# Fitting a nanobody to a HigA antitoxin

The surface in question is a patch of helices and neighboring loops, where nonpolar side chains lie among charged ones. It belongs to a HigA family addiction module antitoxin from Hyphomicrobiales, and the binder is a 120-residue nanobody.

Target sequence: MRTVTHPGKMLKYEFLDELGISARELARSMNVPPNRVTTLLNGTRGMTADTAIRLEKVLGVSAEFWMRLQDAHDLSRAQNENDYTGLARRKELECA

Starting nanobody: QVQLQESGGGLVQAGGSLRLSCAASGSKLFDILTDWDRQAPGKQRELVATITTDDYATYADSVKGRFTISRDNAKNTVYLQMNSLKPEDTAVYYCNAWEFRRGMKSQKYWGQGTQVTVSS

In silico complex, binder last:
């Protein structure tokens, strides 16, 4: 299974490049330091709820959308990078 | 303008299978985030399955292991394969997707819905 595309790369290619908005312009609109945006766009910083809410206000794309992409990225990355098959369900939670 | 059309619903016996289709026209919608939701009479709409970019899929606990969401980009269509159907799966099923267009706000589009009825 492939790791799902990082939401920051989605933001860069589907929104900023298409709208002609620079990372610096976006950071100014979001009232955050420019490196917070540039590290998001290159995929080294995760999409947080605070960032998602700011993006909703500035770009009109719901915070839910961004958070769902981040969850999908994180889960797919973990599943690709780690082995969880040795973990067992707690006996208290096993179905009858 | 973008339009979503669900199809494939109907009446089926418990234990049976159906495959729902959601076809998009007017845009390539299904590259990013597409959901199947359902709404039973008198209940709130619930998320059933999601497919994201790179074909990563997630499911509600109530359907996990029985339903499979998939995508065919060549046909601009998303599917929901529903196996081992139960009367509790009876609902109107809706697909929805986000549309992204240059110079416009993103918008979420919903289909008209397709009825699935599972008899005991």
């Amino acid at each position: 299974m492939r790791t799902v595309t990082h939401p920051g790369k989605m933001l860069k290619y589907e929104f900023l490049d298409e709208l002609g908005i620079s990372a610096r312009e976006l950071a100014r609109s979001m009232n955050v330091p420019p490196n917070r945006v540039t590290t998001l766009l290159n995929g080294t910083r995760g999409m947080t709820a605070d960032t998602a809410i700011r993006l909703e206000k500035v770009l009109g794309v719901s915070a839910e959308f961004w958070m769902r992409l981040q969850d999908a990225h994180d889960l797919s990355r973990a599943q690709n990078e780690n082995d969880y098959t040795g973990l067992a369900r707690r006996k208290e939670l096993e179905c009858a | 303008q973008v339009q979503l059309q669900e199809s494939g619903g109907g009446l089926v016996q418990a234990g049976g299978s159906l495959r729902l289709s959601c076809a998009a026209s007017g845009s390539k919608l299904f590259d990013i985030l597409t959901d199947w939701d359902r709404q039973a009479p008198g209940k709130q709409r619930e998320l059933v399955a999601t497919i994201t970019t790179d074909d990563y899929a997630t499911y509600a606990d109530s359907v996990k292991g029985r339903f499979t969401i998939s995508r065919d980009n060549a046909k601009n269509t998303v599917y929901l394969q529903m196996n081992s159907l139960k009367p509790e799966d009876t609902a109107v099923y809706y697909c929805n997707a986000w549309e992204f267009r240059r110079g416009m706000k993103s918008q979420k589009y919903w289909g008209q819905g397709t009825q699935v009825t599972v008899s005991s």

All structures and binding effects here are computed estimates that still need testing at the bench. Each mutant is built on and compared with the best design so far, called the template. Numbering runs sequentially along each chain rather than by an antibody scheme, and residues belong to the nanobody unless labeled as the target's.

## The binding loops

The D54N mutant is predicted to bind worse than the starting template. The substitution removes a negative charge from CDR2, the second of the three binding loops, while keeping the side chain's shape. Neither design has a reliable position on the target, so contacts cannot explain the difference.

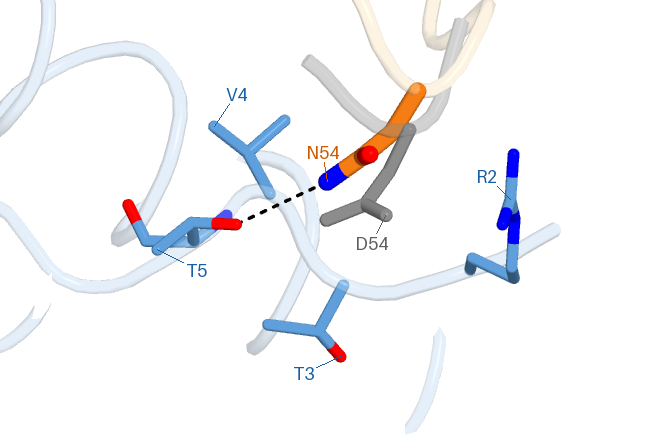
D54N near target R2, T3, V4 and T5, with the old side chain in gray, the new one in orange and target residues in blue. Dashes in these pictures mark polar contacts in a single prediction; a bond that most other predictions lack is treated as absent in the text.

I32F+D54N weakens predicted affinity for the target. It pairs the same CDR2 substitution with an aromatic ring in CDR1. The binding mode remains unresolved, and nothing suggests that the ring makes up for the asparagine.

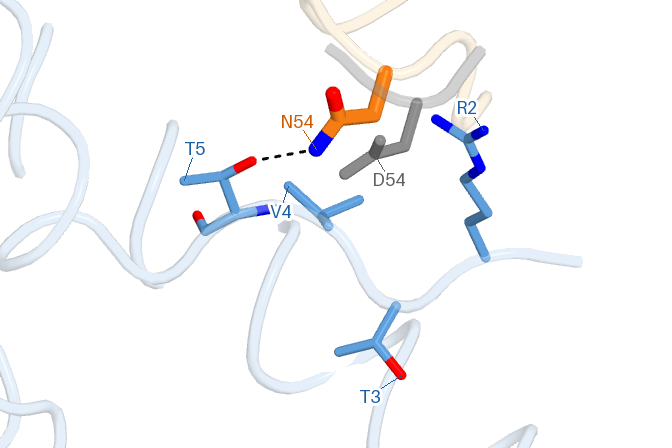
D54N in the double mutant, beside target R2, T3, V4 and T5.

With T50D+R102T, the nanobody is expected to bind more loosely than the template. Adding an acid to CDR2 and removing an arginine from CDR3 both make it more negative, but without a dependable structure, no particular interaction can be blamed.

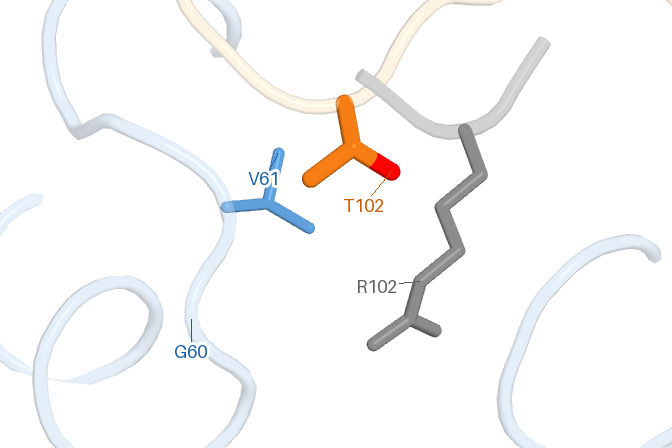
R102T near target G60 and V61, with the old binder overlaid on the new pose.

When introduced into this nanobody, Y56I+S106F impairs modelled binding. CDR2 gives up an aromatic ring and CDR3 gains one. The complex is still too uncertain to interpret, and the starting sequence stays as the template.

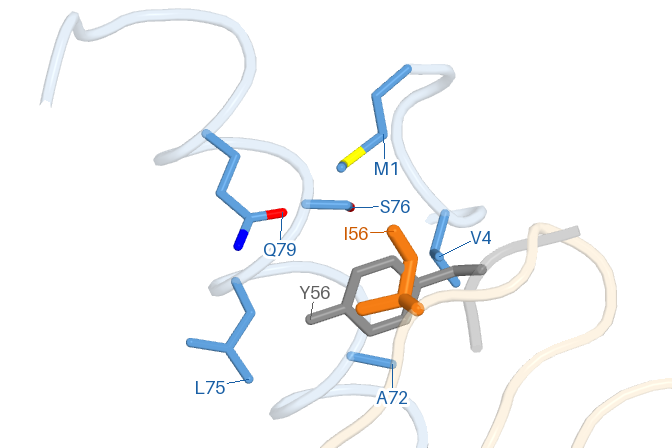
Y56I among target M1, V4, A72, L75, S76 and Q79.

Relative to the template, T52Y+M104R makes the predicted interaction stronger. The nanobody now takes a well-defined position, with Y52 in CDR2 resting on target A72 and R104 in CDR3 just grazing target L59. A small alanine leaves room on a helix for a broad ring, which makes the tyrosine a plausible contributor, although neither substitution is tested alone. Both are carried forward.

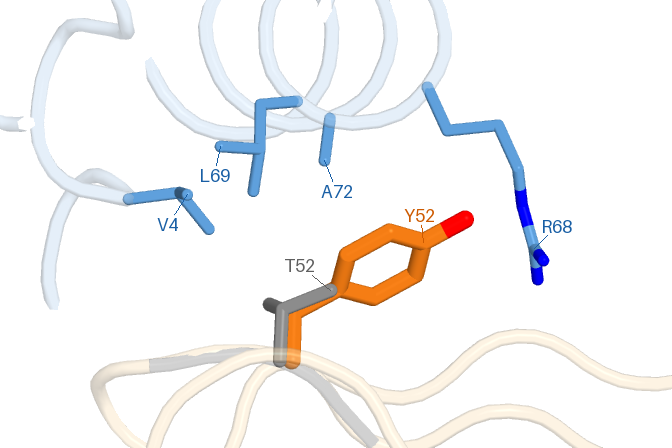
T52Y beside target V4, R68, L69 and A72.

## CDR2, between a target helix and the N-terminus

After Y56H, the nanobody is expected to lose affinity relative to the template. Y56 lies across target M1, V4, A72 and S76 and hydrogen bonds to target Q79, bridging the N-terminal segment and a helix. With histidine, the complex is no longer well defined. The smaller, more polar ring probably covers this patch less well.

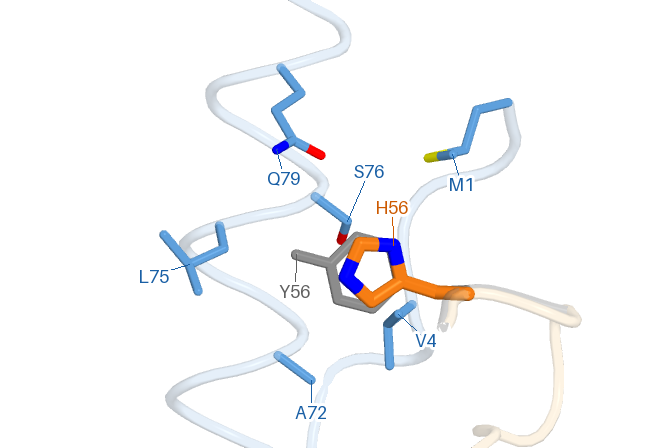
Y56H among target M1, V4, A72, L75, S76 and Q79.

Set against the template, the Y52K+Y56E mutant is computed to bind far worse. Both tyrosines that meet target A72 become flexible, charged residues, and no convincing binding mode remains. Burying a charge means stripping away its water, a cost that this largely uncharged patch seems unable to repay.

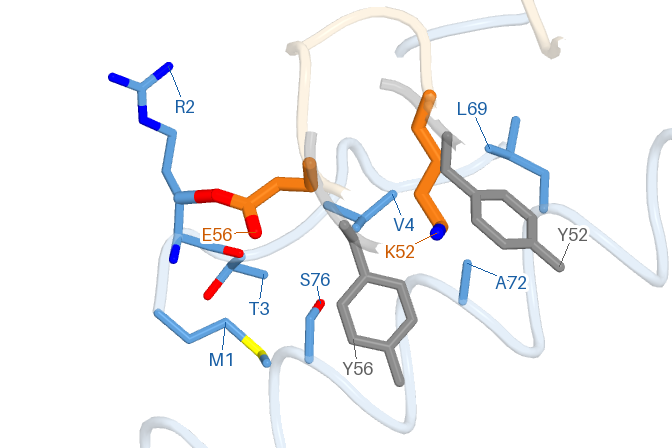
Y52K+Y56E with the target's N-terminal residues and its L69, A72 and S76.

## CDR1, CDR3 and the middle of the site

L33V+F100K sharply weakens predicted affinity. In the template, L33 in CDR1 leans against target R68, and F100 in CDR3 meets target F15. Valine shortens the first side chain, while lysine puts a charge in place of the second. The mutant cannot be placed reliably, perhaps because two packing contacts suffer at once.

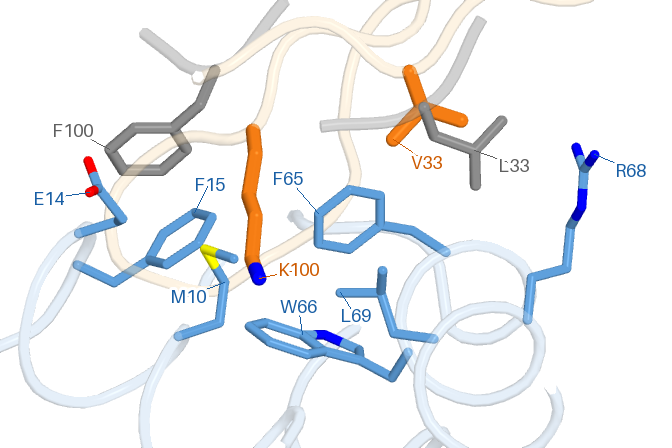
L33V+F100K overlaid on the earlier pose, near target M10, E14, F15, F65, R68 and L69.

With F100E+K105R, modelled binding is looser than the template's. Glutamate replaces the ring that touches target F15, arginine replaces the CDR3 lysine lying against target G60, and the nanobody's placement becomes uncertain. An acid looks poorly suited to a phenylalanine neighbor, especially with target E14 close by, but the milder K105R may contribute too.

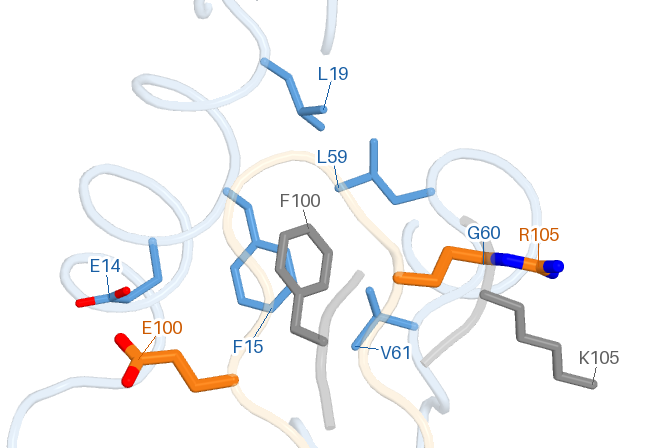
F100E+K105R overlaid on the earlier pose, near target E14, F15, L19, L59, G60 and V61.

Introducing L33V+T50I+R104L greatly impairs predicted binding. Two of these substitutions affect partners of target R68: valine has less reach than L33, and isoleucine lacks the hydroxyl that lets T50 in CDR2 hydrogen bond to it. The third alters the glancing contact with target L59. No clear binding mode survives, and the three effects cannot be separated.

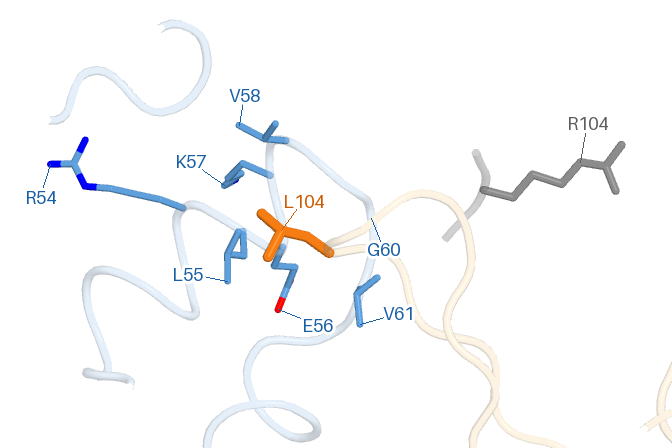
R104L overlaid on the earlier pose, near target R54 through V58, G60 and V61.

Compared with the template, Y56L+R104T makes the computed interaction much weaker. Leucine keeps position 56 hydrophobic but lacks the flat ring that spans target V4, A72 and S76, and the mutant finds no settled position. Lost ring packing is a reasonable suspect. Still, both mutants that replace R104 fare very poorly, so it may matter more than its light contact suggests.

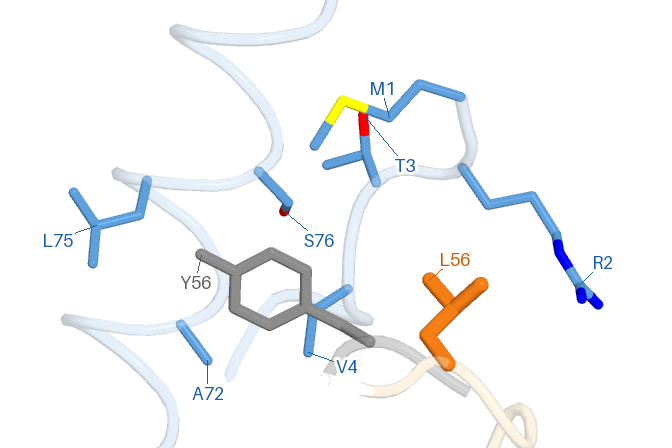
Y56L beside target M1 through V4, A72, L75 and S76.

After F100K alone, the nanobody is predicted to show a loss in affinity. With the ring that meets target F15 gone, the complex becomes uncertain, which supports a need for a nonpolar side chain here. The loss is smaller than for L33V+F100K on the same template, suggesting that the valine adds damage of its own.

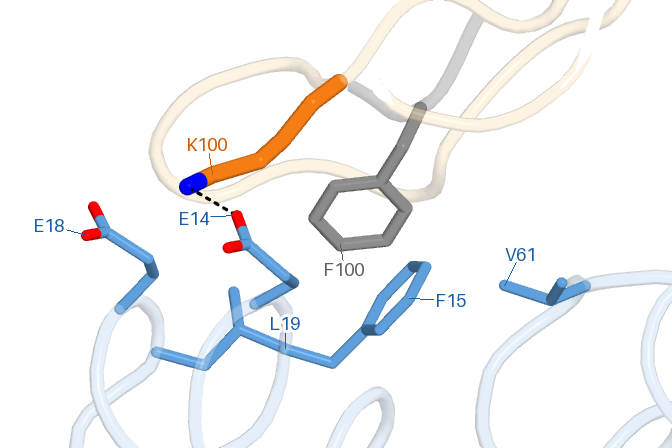
F100K near target E14, F15, E18, L19 and V61.

## Nonpolar contacts across the loops

The L33I+Y56F+S106V mutant is predicted to bind better than the template. Where L33 touches target R68, I33 also reaches target F65 and L69. F56 keeps the ring against target V4, A72 and S76, trades the hydrogen bond to target Q79 for packing, and picks up target L75 while leaving target M1.

In CDR3, S106 touches target V61 and shares a backbone hydrogen bond with target G60. V106 drops that bond and nestles among target F15, V61 and F65. Elsewhere, framework residue D61 gains a salt bridge to target R89, and I32 loses touch with target L69. Broader hydrophobic packing probably outweighs the lost hydrogen bonds, though no single substitution can claim the gain. All three join the template.

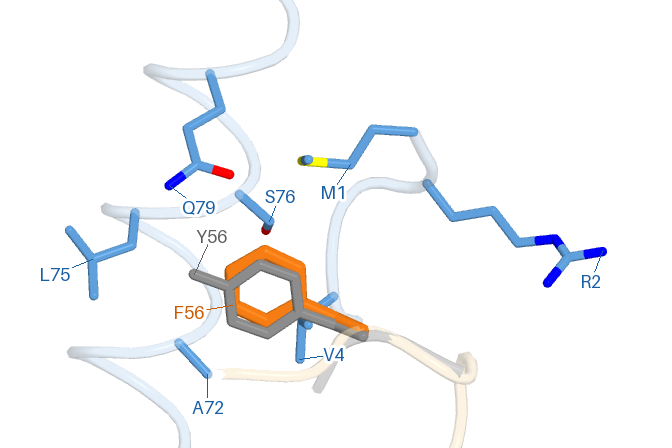
Y56F among target M1, R2, V4, A72, L75, S76 and Q79.

I33G+Y52N+F100I weakens computed affinity by a wide margin. Glycine deletes the side chain touching target F65, R68 and L69, asparagine replaces the ring on target A72, and isoleucine reshapes the contact with target E14 and F15. With all three loops changed and no trustworthy structure, this says little about any one substitution.

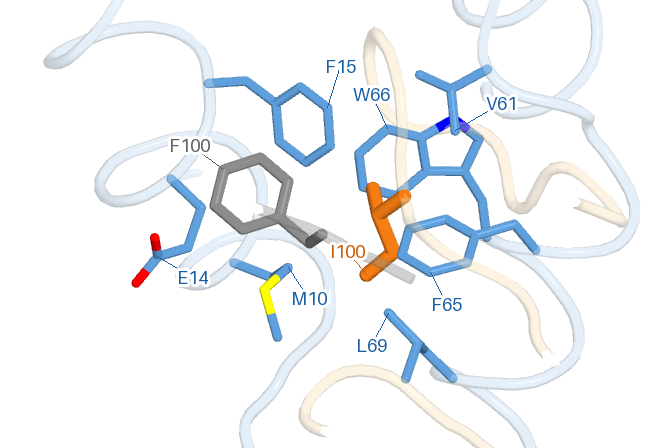
F100I overlaid on the earlier pose, near target M10, E14, F15, V61, F65, W66 and L69.

With Y52I+A57P, the nanobody is expected to hold the target more loosely. I52 still touches target A72, and position 57 in CDR2 makes no lasting contact as either alanine or proline, but the salt bridge from D61 to target R89 disappears. The smaller side chain may cover less surface, or proline may shift the backbone leading toward D61.

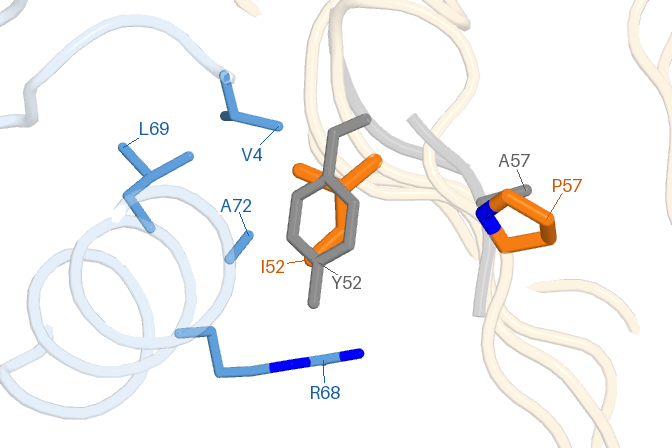
Y52I+A57P with target V4, R68, L69 and A72.

## Charged contacts and their neighbors

When introduced into the template, D54E+K108R improves predicted binding. D54 hydrogen bonds to target R2 and T5, whereas the longer E54 instead lies against target R2. R108 in CDR3 keeps the lysine's salt bridge to target E64 and remains near the like charge of target R68. Meanwhile, R102 loses its packing against target E18.

These contacts do not readily explain the gain, though longer side chains may position the same charges more comfortably. Both substitutions are kept.

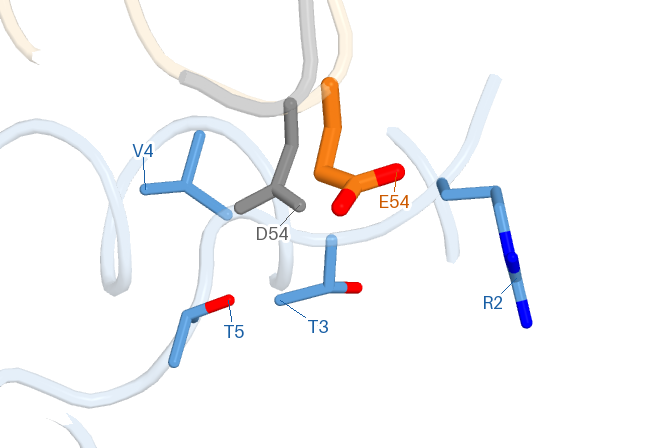
D54E beside target R2, T3, V4 and T5.

Relative to the template, F100L makes the modelled interaction stronger. Leucine keeps the contacts with target E14 and F15 and adds target M10. Nearby, R102 now lies against target E14 and E18 and forms a salt bridge with the former. Unlike lysine or glutamate, leucine preserves the position's nonpolar character, and it may fit better than the rigid ring, letting CDR3 settle closer. It enters the template.

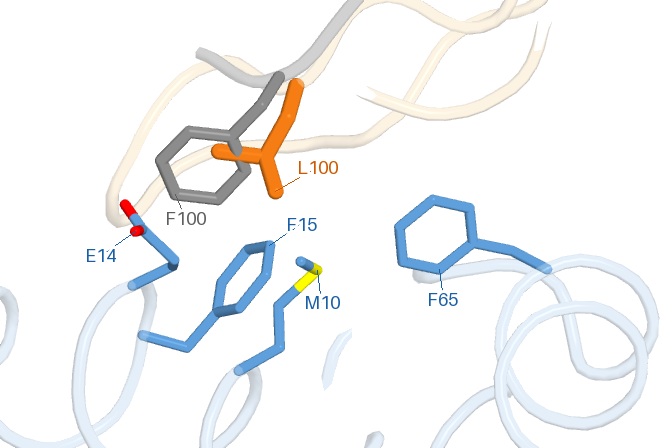
F100L among target M10, E14, F15 and F65.

After I33P+R108F, the nanobody is expected to suffer a large loss in affinity. Proline constrains the backbone where I33 meets target R68 and L69, and phenylalanine cannot replace the salt bridge from R108 to target E64. Either could explain why the mutant has no clear position on the target.

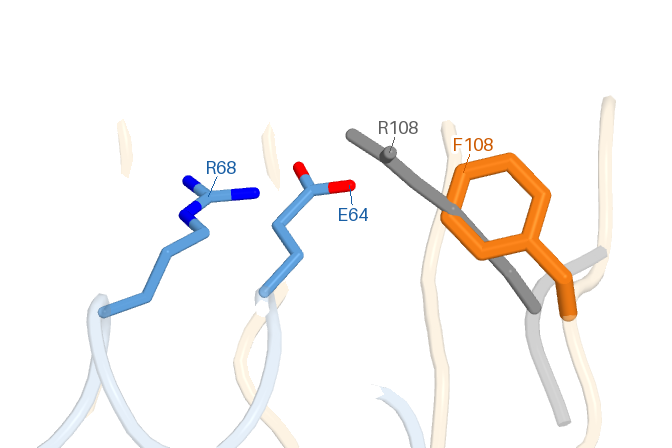
R108F overlaid on the earlier pose, near target E64 and R68.

## The whole interface

The best design is the one produced by F100L. It carries L33I+T52Y+D54E+Y56F+F100L+M104R+S106V+K108R, has a confidently modelled interface, and is predicted to bind far better than the starting nanobody.

Final sequence: QVQLQESGGGLVQAGGSLRLSCAASGSKLFDIITDWDRQAPGKQRELVATIYTEDFATYADSVKGRFTISRDNAKNTVYLQMNSLKPEDTAVYYCNAWELRRGRKVQRYWGQGTQVTVSS

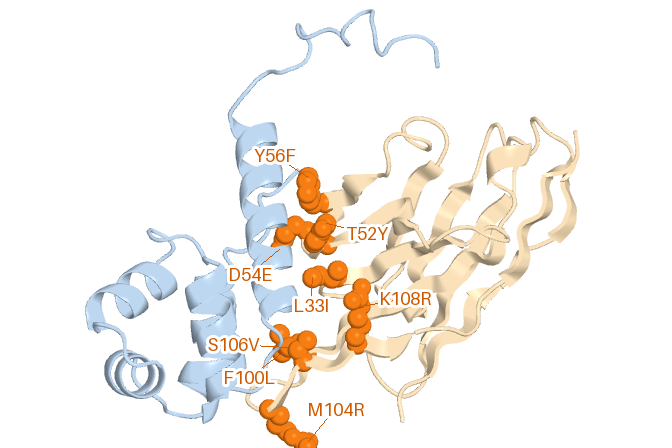
The final complex, with the target in pale blue, the nanobody in pale orange and side chains that differ from the start as orange spheres.

The predictions favor a nonpolar core shared among the three loops. In CDR2, that means aromatic rings: Y52 over target A72, and F56 between the target's N-terminus and its helix from A72 to Q79. Elsewhere, aliphatic side chains fit well, with I33 against target R68 and L69, L100 against target M10, E14 and F15, and V106 against target F15, V61 and F65. The original I32 and W98 also cover target F65. Of the retained substitutions, only F100L is tested alone.

Around that core, the favored design matches the target's charges. D35 pairs with target R68, which also hydrogen bonds to T50. Further salt bridges join E54 to target R2, D61 to target R89, R102 to target E14 and E18, and R108 to target E64.

The predictions argue most directly against lysine at 100, histidine at 56 and, in the starting sequence, asparagine at 54. Combined mutants also warn against losing the rings at 52 and 56, putting an acid at 100, placing valine, glycine or proline at 33, and giving up T50 or the positive charges at 104 and 108.